Designing a minibinder for a Limosilactobacillus fermentum protein

The target is an NAD(P)-binding domain-containing protein from Limosilactobacillus fermentum. Its site is mostly helical, with a patch of methionine, leucine, tyrosine and lysine bordered by acidic residues.

Target sequence: MKGKMVIKMQVRIIGGEKLVAPVAQALTEQGAAVTTTADFSGTLAPETTLVWLPNPLDPVGDLVADLVALVDRSPAPKRIVMHGVPGTADDASPEQVGAWFQTAGTSLVMEHLYAVKMIDELEHPYVIVRTPPVTGRGGNVKGEGEPIQQATVGQEETVALITTAVTTEQYVNQSVGLG

Starting binder, 76 residues: ELTPEEQLELLYRLLINDDKDDPRVVALVEKFGLDPDGLSVDELFDAVAAEFDDDMAQFRERFEAFRERRAARRAR

All structures and binding outcomes here are predictions from a modeled interface, not measurements. Each variant mutates the incumbent, the best binder so far.

1. Problem: What happens on mutating arginine 62, phenylalanine 66 and arginine 73 to tyrosine? Arg62 forms salt bridges with target Asp62 and Glu111, Phe66 rests on target Lys117, Met118 and Glu121, and Arg73 pairs with target Asp120, Glu121 and Glu123. Solution: The variant is a far poorer predicted binder. The model cannot place it reliably, plausibly because two positive charges facing acidic residues vanish together.

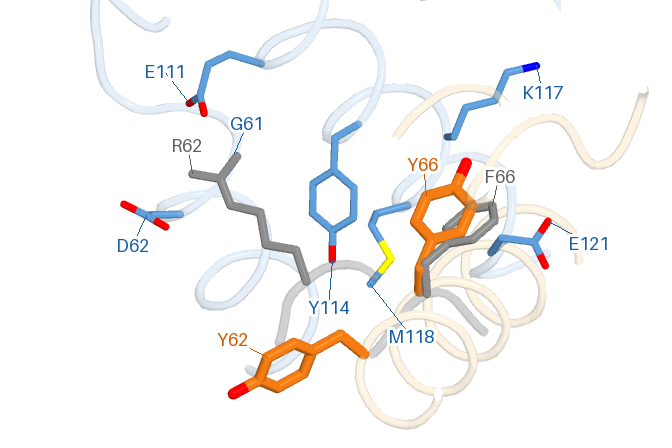
Arginine 62 and phenylalanine 66 to tyrosine, overlaid on the incumbent's pose near target Asp62 and Met118, with old side chains gray, new ones orange and target residues blue. These views use one predicted model apiece and draw its polar contacts as dashes; some don't hold up in repeat predictions, and the text doesn't count them.

2. Problem: What about isoleucine 16 to leucine, leucine 44 to alanine and phenylalanine 59 to proline? Only Ile16 has steady partners, target Leu113, Tyr114 and Lys117. Solution: This variant scores far below the incumbent. No dependable pose emerges. The contacts do not explain why, though altered packing within the binder might.

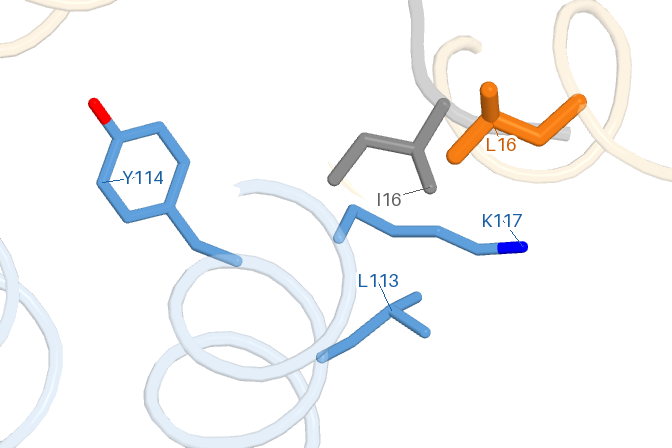
Isoleucine 16 to leucine, overlaid on the incumbent's pose beside target Leu113, Tyr114 and Lys117.

3. Problem: How do asparagine 17 to glutamate, phenylalanine 66 to methionine and arginine 73 to tyrosine fare? Asn17 grazes target Lys117, Phe66 covers target Met118 and its neighbors, and Arg73 meets three target acids. Solution: They are expected to reduce affinity greatly. Placement becomes uncertain; a more negative binder may suit this acidic site poorly.

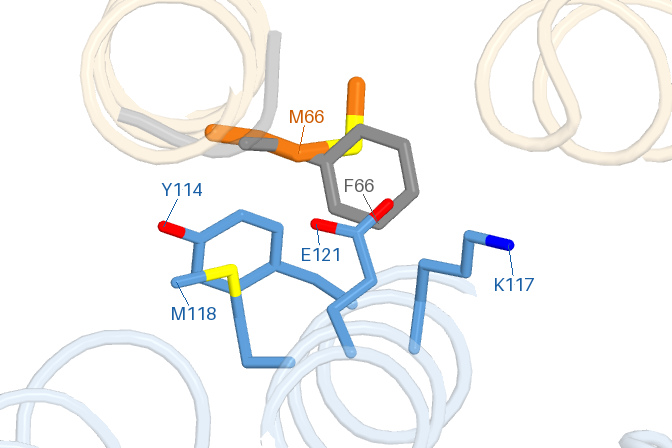
Phenylalanine 66 to methionine, with target Tyr114, Lys117, Met118 and Glu121.

4. Problem: In the binder's first helix, Glu9 lies against target Thr106 and Met110, while Ile16 and Asn17 reach target Lys117. What follows from glutamate 9 to lysine, isoleucine 16 to lysine and asparagine 17 to histidine? Solution: The variant is inferior by the score. It docks differently, with Lys9 brushing target Asp90, Lys16 pairing with target Glu144 and His17 free. A charge at 16 probably fits the nonpolar patch badly.

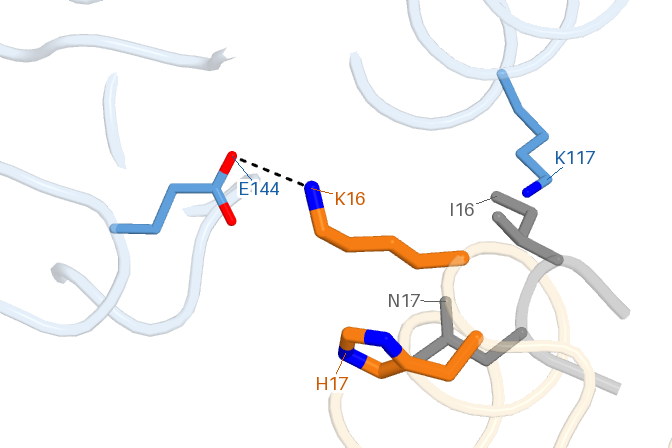
Isoleucine 16 to lysine and asparagine 17 to histidine near target Lys117 and Glu144, with the incumbent overlaid on the new pose.

5. Problem: What do glutamate 5 to serine and arginine 62 to alanine do? Glu5 touches target Thr106, and Arg62, besides its salt bridges, leans on target Gly61 and Tyr114. Solution: The variant is much less likely to bind, by the model. It finds no convincing pose, perhaps because alanine offers neither reach nor polar groups at 62.

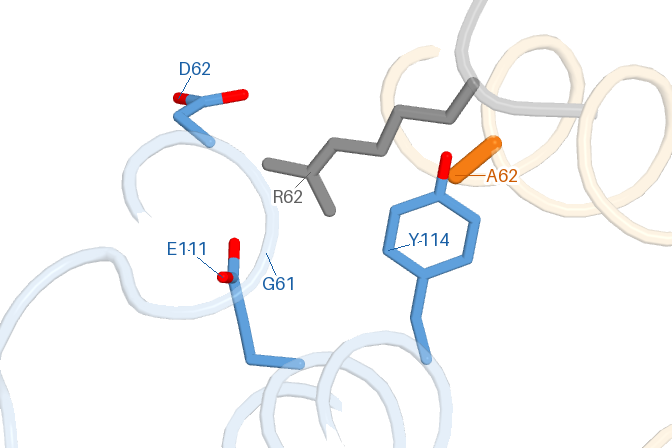
Arginine 62 to alanine, with target Gly61, Asp62, Glu111 and Tyr114.

6. Problem: How about isoleucine 16 to leucine, glutamine 58 to lysine and alanine 65 to valine? Ile16 sits on target Leu113, Tyr114 and Lys117; in the fourth helix, Gln58 has no steady partner and Ala65 skims target Tyr114. Solution: This is a better predicted binder and becomes the incumbent. Leu16 keeps the same partners, Val65 grazes target Tyr114 and Met118, and Lys58 bridges to target Glu111. Binder Arg24 gains a salt bridge to target Asp90, while binder Arg73 loses those to target Asp120 and Glu123. The new charge pairs may explain the gain, but no mutation is isolated.

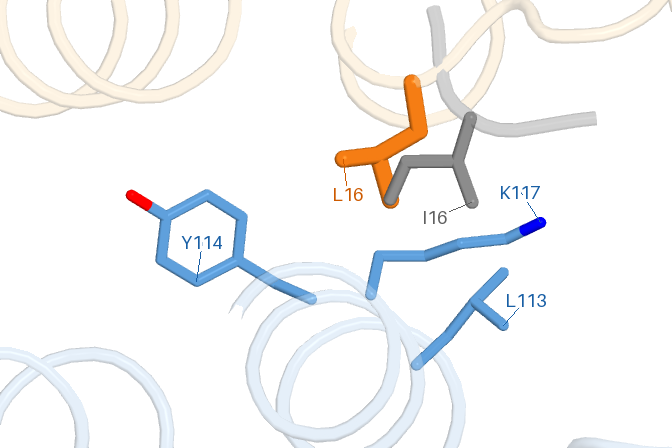
Isoleucine 16 to leucine, with target Leu113, Tyr114 and Lys117.

7. Problem: What comes of leucine 8 to glutamate, tyrosine 12 to asparagine and arginine 62 to tryptophan? Leu8 contacts target Thr106 and Ser107, Tyr12 covers target Met110 and Tyr114 and hydrogen-bonds to target Glu111, and Arg62 holds its two acids. Solution: The variant is far inferior by the score. Its position is unresolved, and losing both the ring at 12 and the charge pairs at 62 is a likely cause.

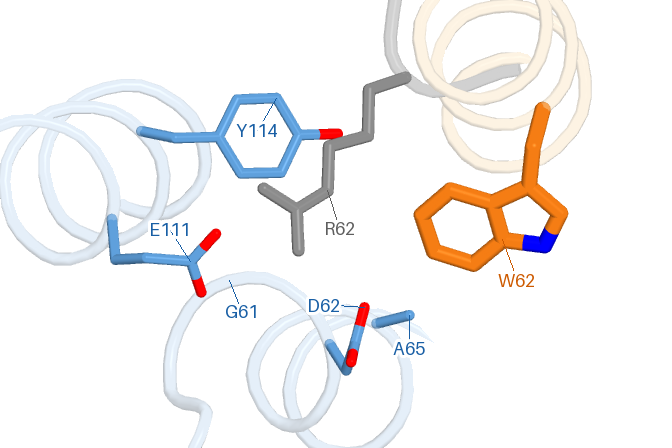
Arginine 62 to tryptophan, overlaid on the incumbent's pose near target Asp62, Glu111 and Tyr114.

8. Problem: What if leucine 8 to glutamate comes with phenylalanine 66 to arginine? Leu8 meets target Thr106 and Ser107, and Phe66 meets target Lys117, Met118 and Glu121. Solution: The pair is expected to reduce affinity. Glu8 only brushes target Ser107. Arg66 bridges to target Glu121 but lies near the positive target Lys117, so repulsion and lost packing at 8 may outweigh that bridge.

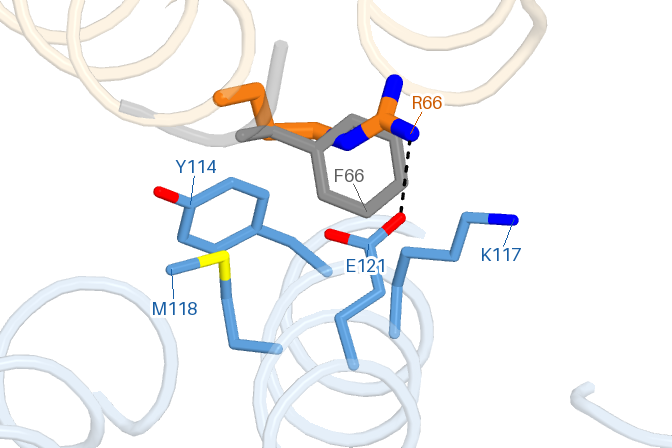
Phenylalanine 66 to arginine, with target Tyr114, Lys117, Met118 and Glu121.

9. Problem: Binder Arg62 pairs with target Asp62 and Glu111, and binder Phe66 spans target Lys117, Met118 and Glu121. How do arginine 62 to methionine and phenylalanine 66 to isoleucine compare? Solution: They score far below the incumbent. Met62 still lies against target Gly61 and Tyr114 but has no salt bridges, and Ile66 touches target Tyr114 and Lys117 while missing Met118. Lost polar contacts and lost coverage probably both matter.

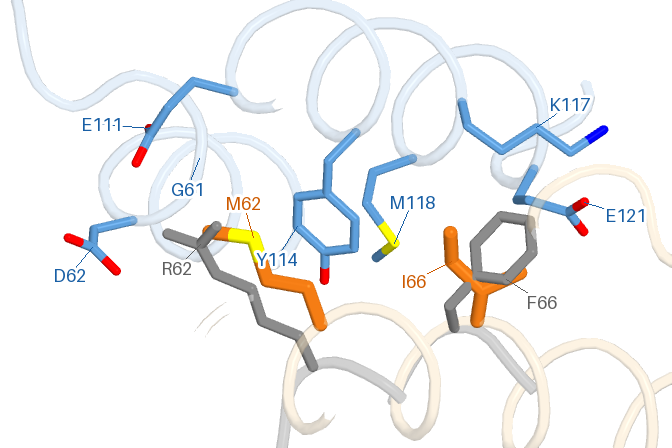
Arginine 62 to methionine and phenylalanine 66 to isoleucine, with target Asp62, Glu111, Tyr114 and Met118.

10. Problem: What about leucine 11 to glycine and arginine 62 to histidine? Leu11 has no lasting target contact, while Arg62 engages target Gly61, Asp62, Glu111 and Tyr114. Solution: The variant is superior by the score and is carried forward. His62 keeps the packing and hydrogen-bonds to target Asp62 and the Gly61 backbone, with a backbone hydrogen bond to target Tyr114 too. Binder Arg13 now reaches target Met110, and binder Arg24 trades target Asp90 for Pro94. Well-placed hydrogen bonds apparently can replace salt bridges at 62, though Gly11 may contribute.

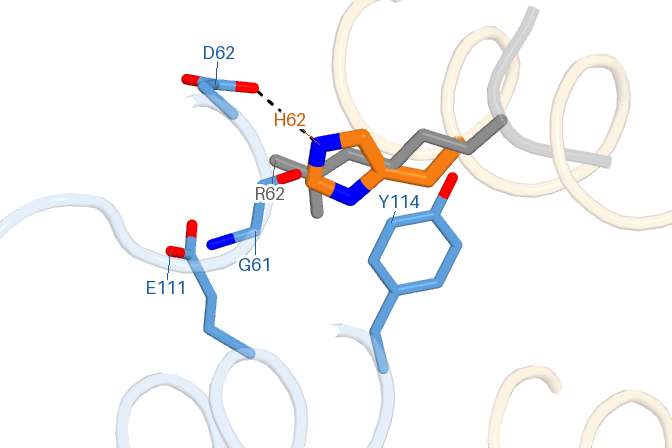
Arginine 62 to histidine, with target Gly61, Asp62, Glu111 and Tyr114.

11. Problem: What follows from leucine 8 to threonine, tyrosine 12 to valine and asparagine 17 to phenylalanine? Leu8 skims target Ser107, Tyr12 covers target Met110 and Tyr114, and Asn17 grazes target Leu113 and Lys117. Solution: The result is a much poorer predicted binder. Thr8 meets target Thr106 and Met110, Phe17 finds no partner, and Val12 touches target Met110 and Leu113. Valine may be too short to reach target Tyr114 as the ring does.

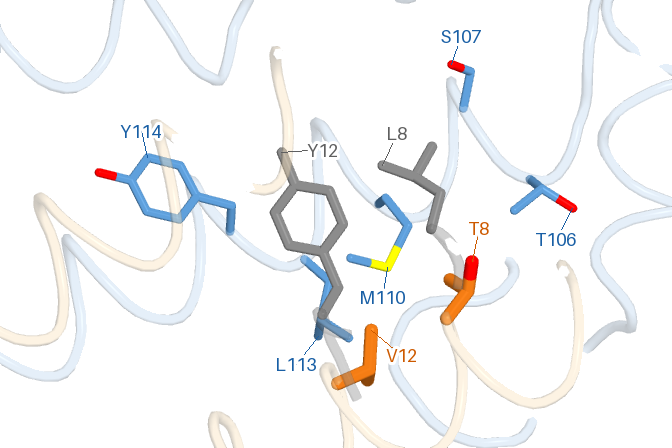
Tyrosine 12 to valine and leucine 8 to threonine, with target Thr106, Met110, Leu113 and Tyr114.

12. Problem: Neither Phe59 nor Glu61, in the binder's fourth helix, steadily touches the target. What do phenylalanine 59 to proline and glutamate 61 to alanine do? Solution: They are expected to enhance affinity, and both are kept. Neither new residue engages the target, so contacts leave the gain unexplained. Proline is evidently tolerated here despite its tendency to break helices.

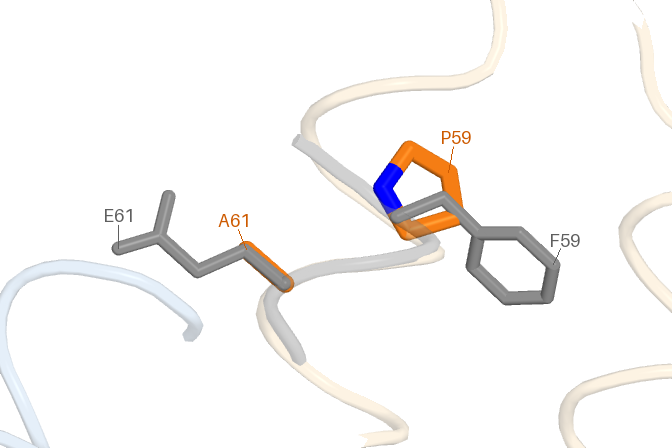
Phenylalanine 59 to proline and glutamate 61 to alanine, with no target residue near enough to draw.

13. Problem: How do glutamine 7 to leucine, leucine 8 to valine and alanine 49 to methionine fare? Only Leu8 reaches the target, lightly, at Thr106 and Ser107. Solution: The variant scores above the incumbent and replaces it. None of the three makes steady contact, but binder Asn17 gains a hydrogen bond to target Lys117, and binder Arg70 exchanges its salt bridge with target Glu121 for packing. The benefit is presumably indirect.

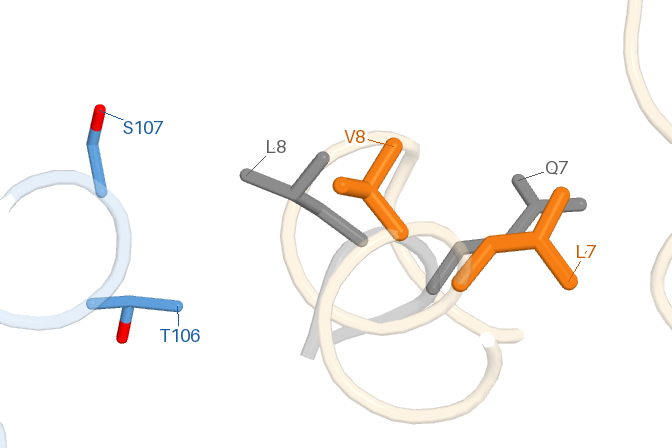
Leucine 8 to valine and glutamine 7 to leucine, with target Thr106 and Ser107.

14. Problem: What about arginine 13 to tryptophan, aspartate 22 to serine and leucine 44 to alanine? Arg13 leans on target Met110, loop residue Asp22 sits near the like-charged target Asp90, and Leu44, in the third helix, has no target partner. Solution: Binding is far less likely, by the model. Trp13 retains target Met110 and Ser22 removes the repulsion, yet binder Glu9 loses target Met110 and binder Arg24 loses target Pro94 and Glu95. Variant 2 shares Ala44, hinting that Leu44 supports the fold.

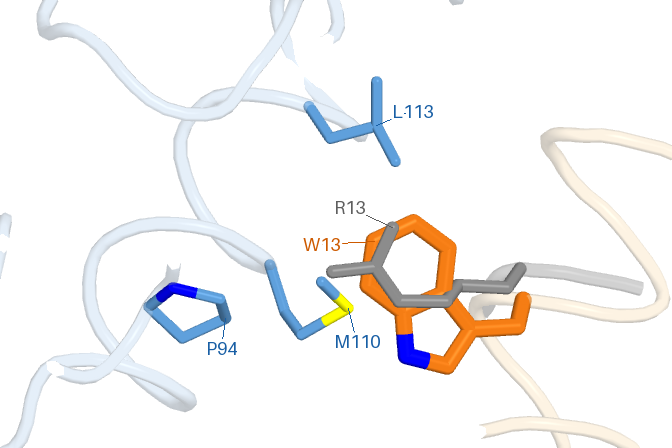
Arginine 13 to tryptophan, with target Pro94, Met110 and Leu113.

15. Problem: What results from glutamate 5 to arginine, tyrosine 12 to glutamate and arginine 24 to serine? Glu5 brushes target Thr106, Tyr12 covers target Met110 and Tyr114, and Arg24 holds target Pro94 and Glu95. Solution: This is a far poorer predicted binder. The pose shifts, with Arg5 bridging to target Asp90, Glu12 to target Lys117, and Ser24 detached. These charge pairs seemingly cannot replace the lost packing.

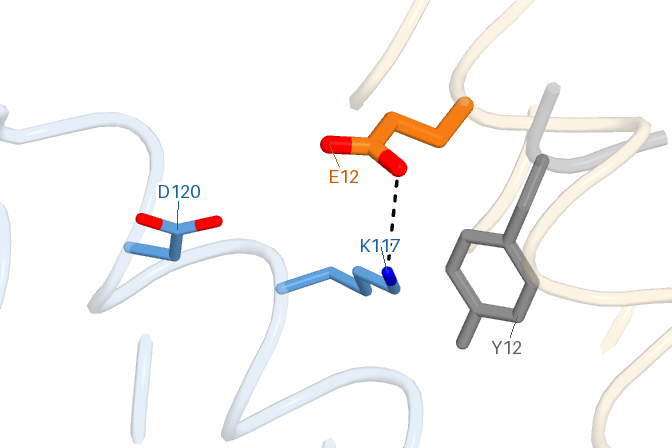
Tyrosine 12 to glutamate near target Lys117 and Asp120, with the incumbent overlaid on the new pose.

16. Problem: And glutamate 5 to alanine, leucine 16 to glutamate and arginine 76 to methionine? Glu5 and Arg76 graze target Thr106 and Glu123 respectively, while Leu16 rests on target Leu113, Tyr114 and Lys117. Solution: The mutations are expected to reduce affinity sharply. The binder slides, Ala5 makes only glancing contacts and Met76 none. Glu16 pairs with target Lys117 but nears target Asp120 and leaves the nonpolar patch, again suggesting that 16 should be hydrophobic.

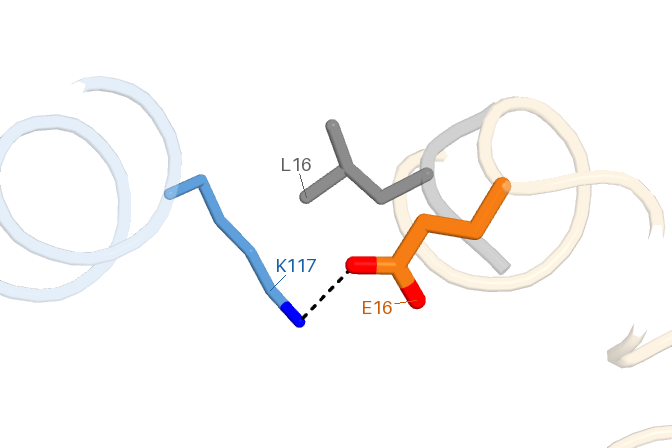
Leucine 16 to glutamate near target Lys117, with the incumbent overlaid on the new pose.

17. Problem: What do asparagine 17 to glutamate, lysine 58 to glutamate and arginine 73 to proline do? Asn17 hydrogen-bonds to target Lys117, Lys58 pairs with target Asp62 and Glu111, and Arg73 with target Glu121. Solution: The variant scores far below the incumbent. No trustworthy pose results, plausibly because Glu58 would face two acids and Pro73 gives up another charge pair.

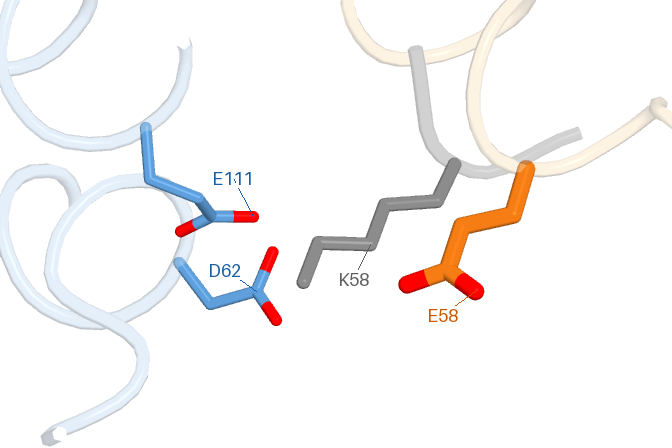
Lysine 58 to glutamate, overlaid on the incumbent's pose beside target Asp62 and Glu111.

The best design is variant 13, a far better predicted binder than the start, which also carries the mutations of variants 6, 10 and 12.

Final sequence: ELTPEELVELGYRLLLNDDKDDPRVVALVEKFGLDPDGLSVDELFDAVMAEFDDDMAKPRAHFEVFRERRAARRAR

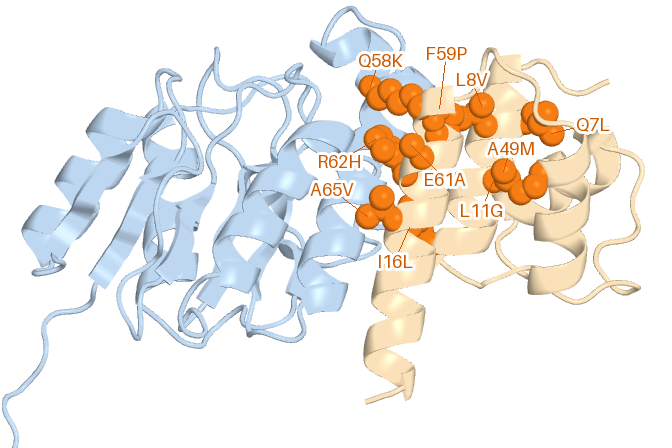
The final complex, with the target pale blue, the binder pale orange and side chains that differ from the start as orange spheres.

The predictions favor a hydrophobic center: an aromatic ring at binder position 12 over target Met110 and Tyr114, an aliphatic side chain at 16 against target Leu113 and Tyr114, and phenylalanine at 66 on target Lys117 and Met118. At binder position 62 they favor histidine or arginine, which combine packing with polar bonds to target Asp62.

Around that center they favor positive charges facing acids, with binder Arg24 at target Glu95, Lys58 at target Asp62 and Glu111, Arg69 at target Asp72 and Arg73 at target Glu121. They disfavor charges at binder positions 12, 16 and 66, a nonpolar or bulky aromatic residue at 62, an acid at 58 and a truncated Leu44. Since every variant combines mutations, each of these preferences remains an inference.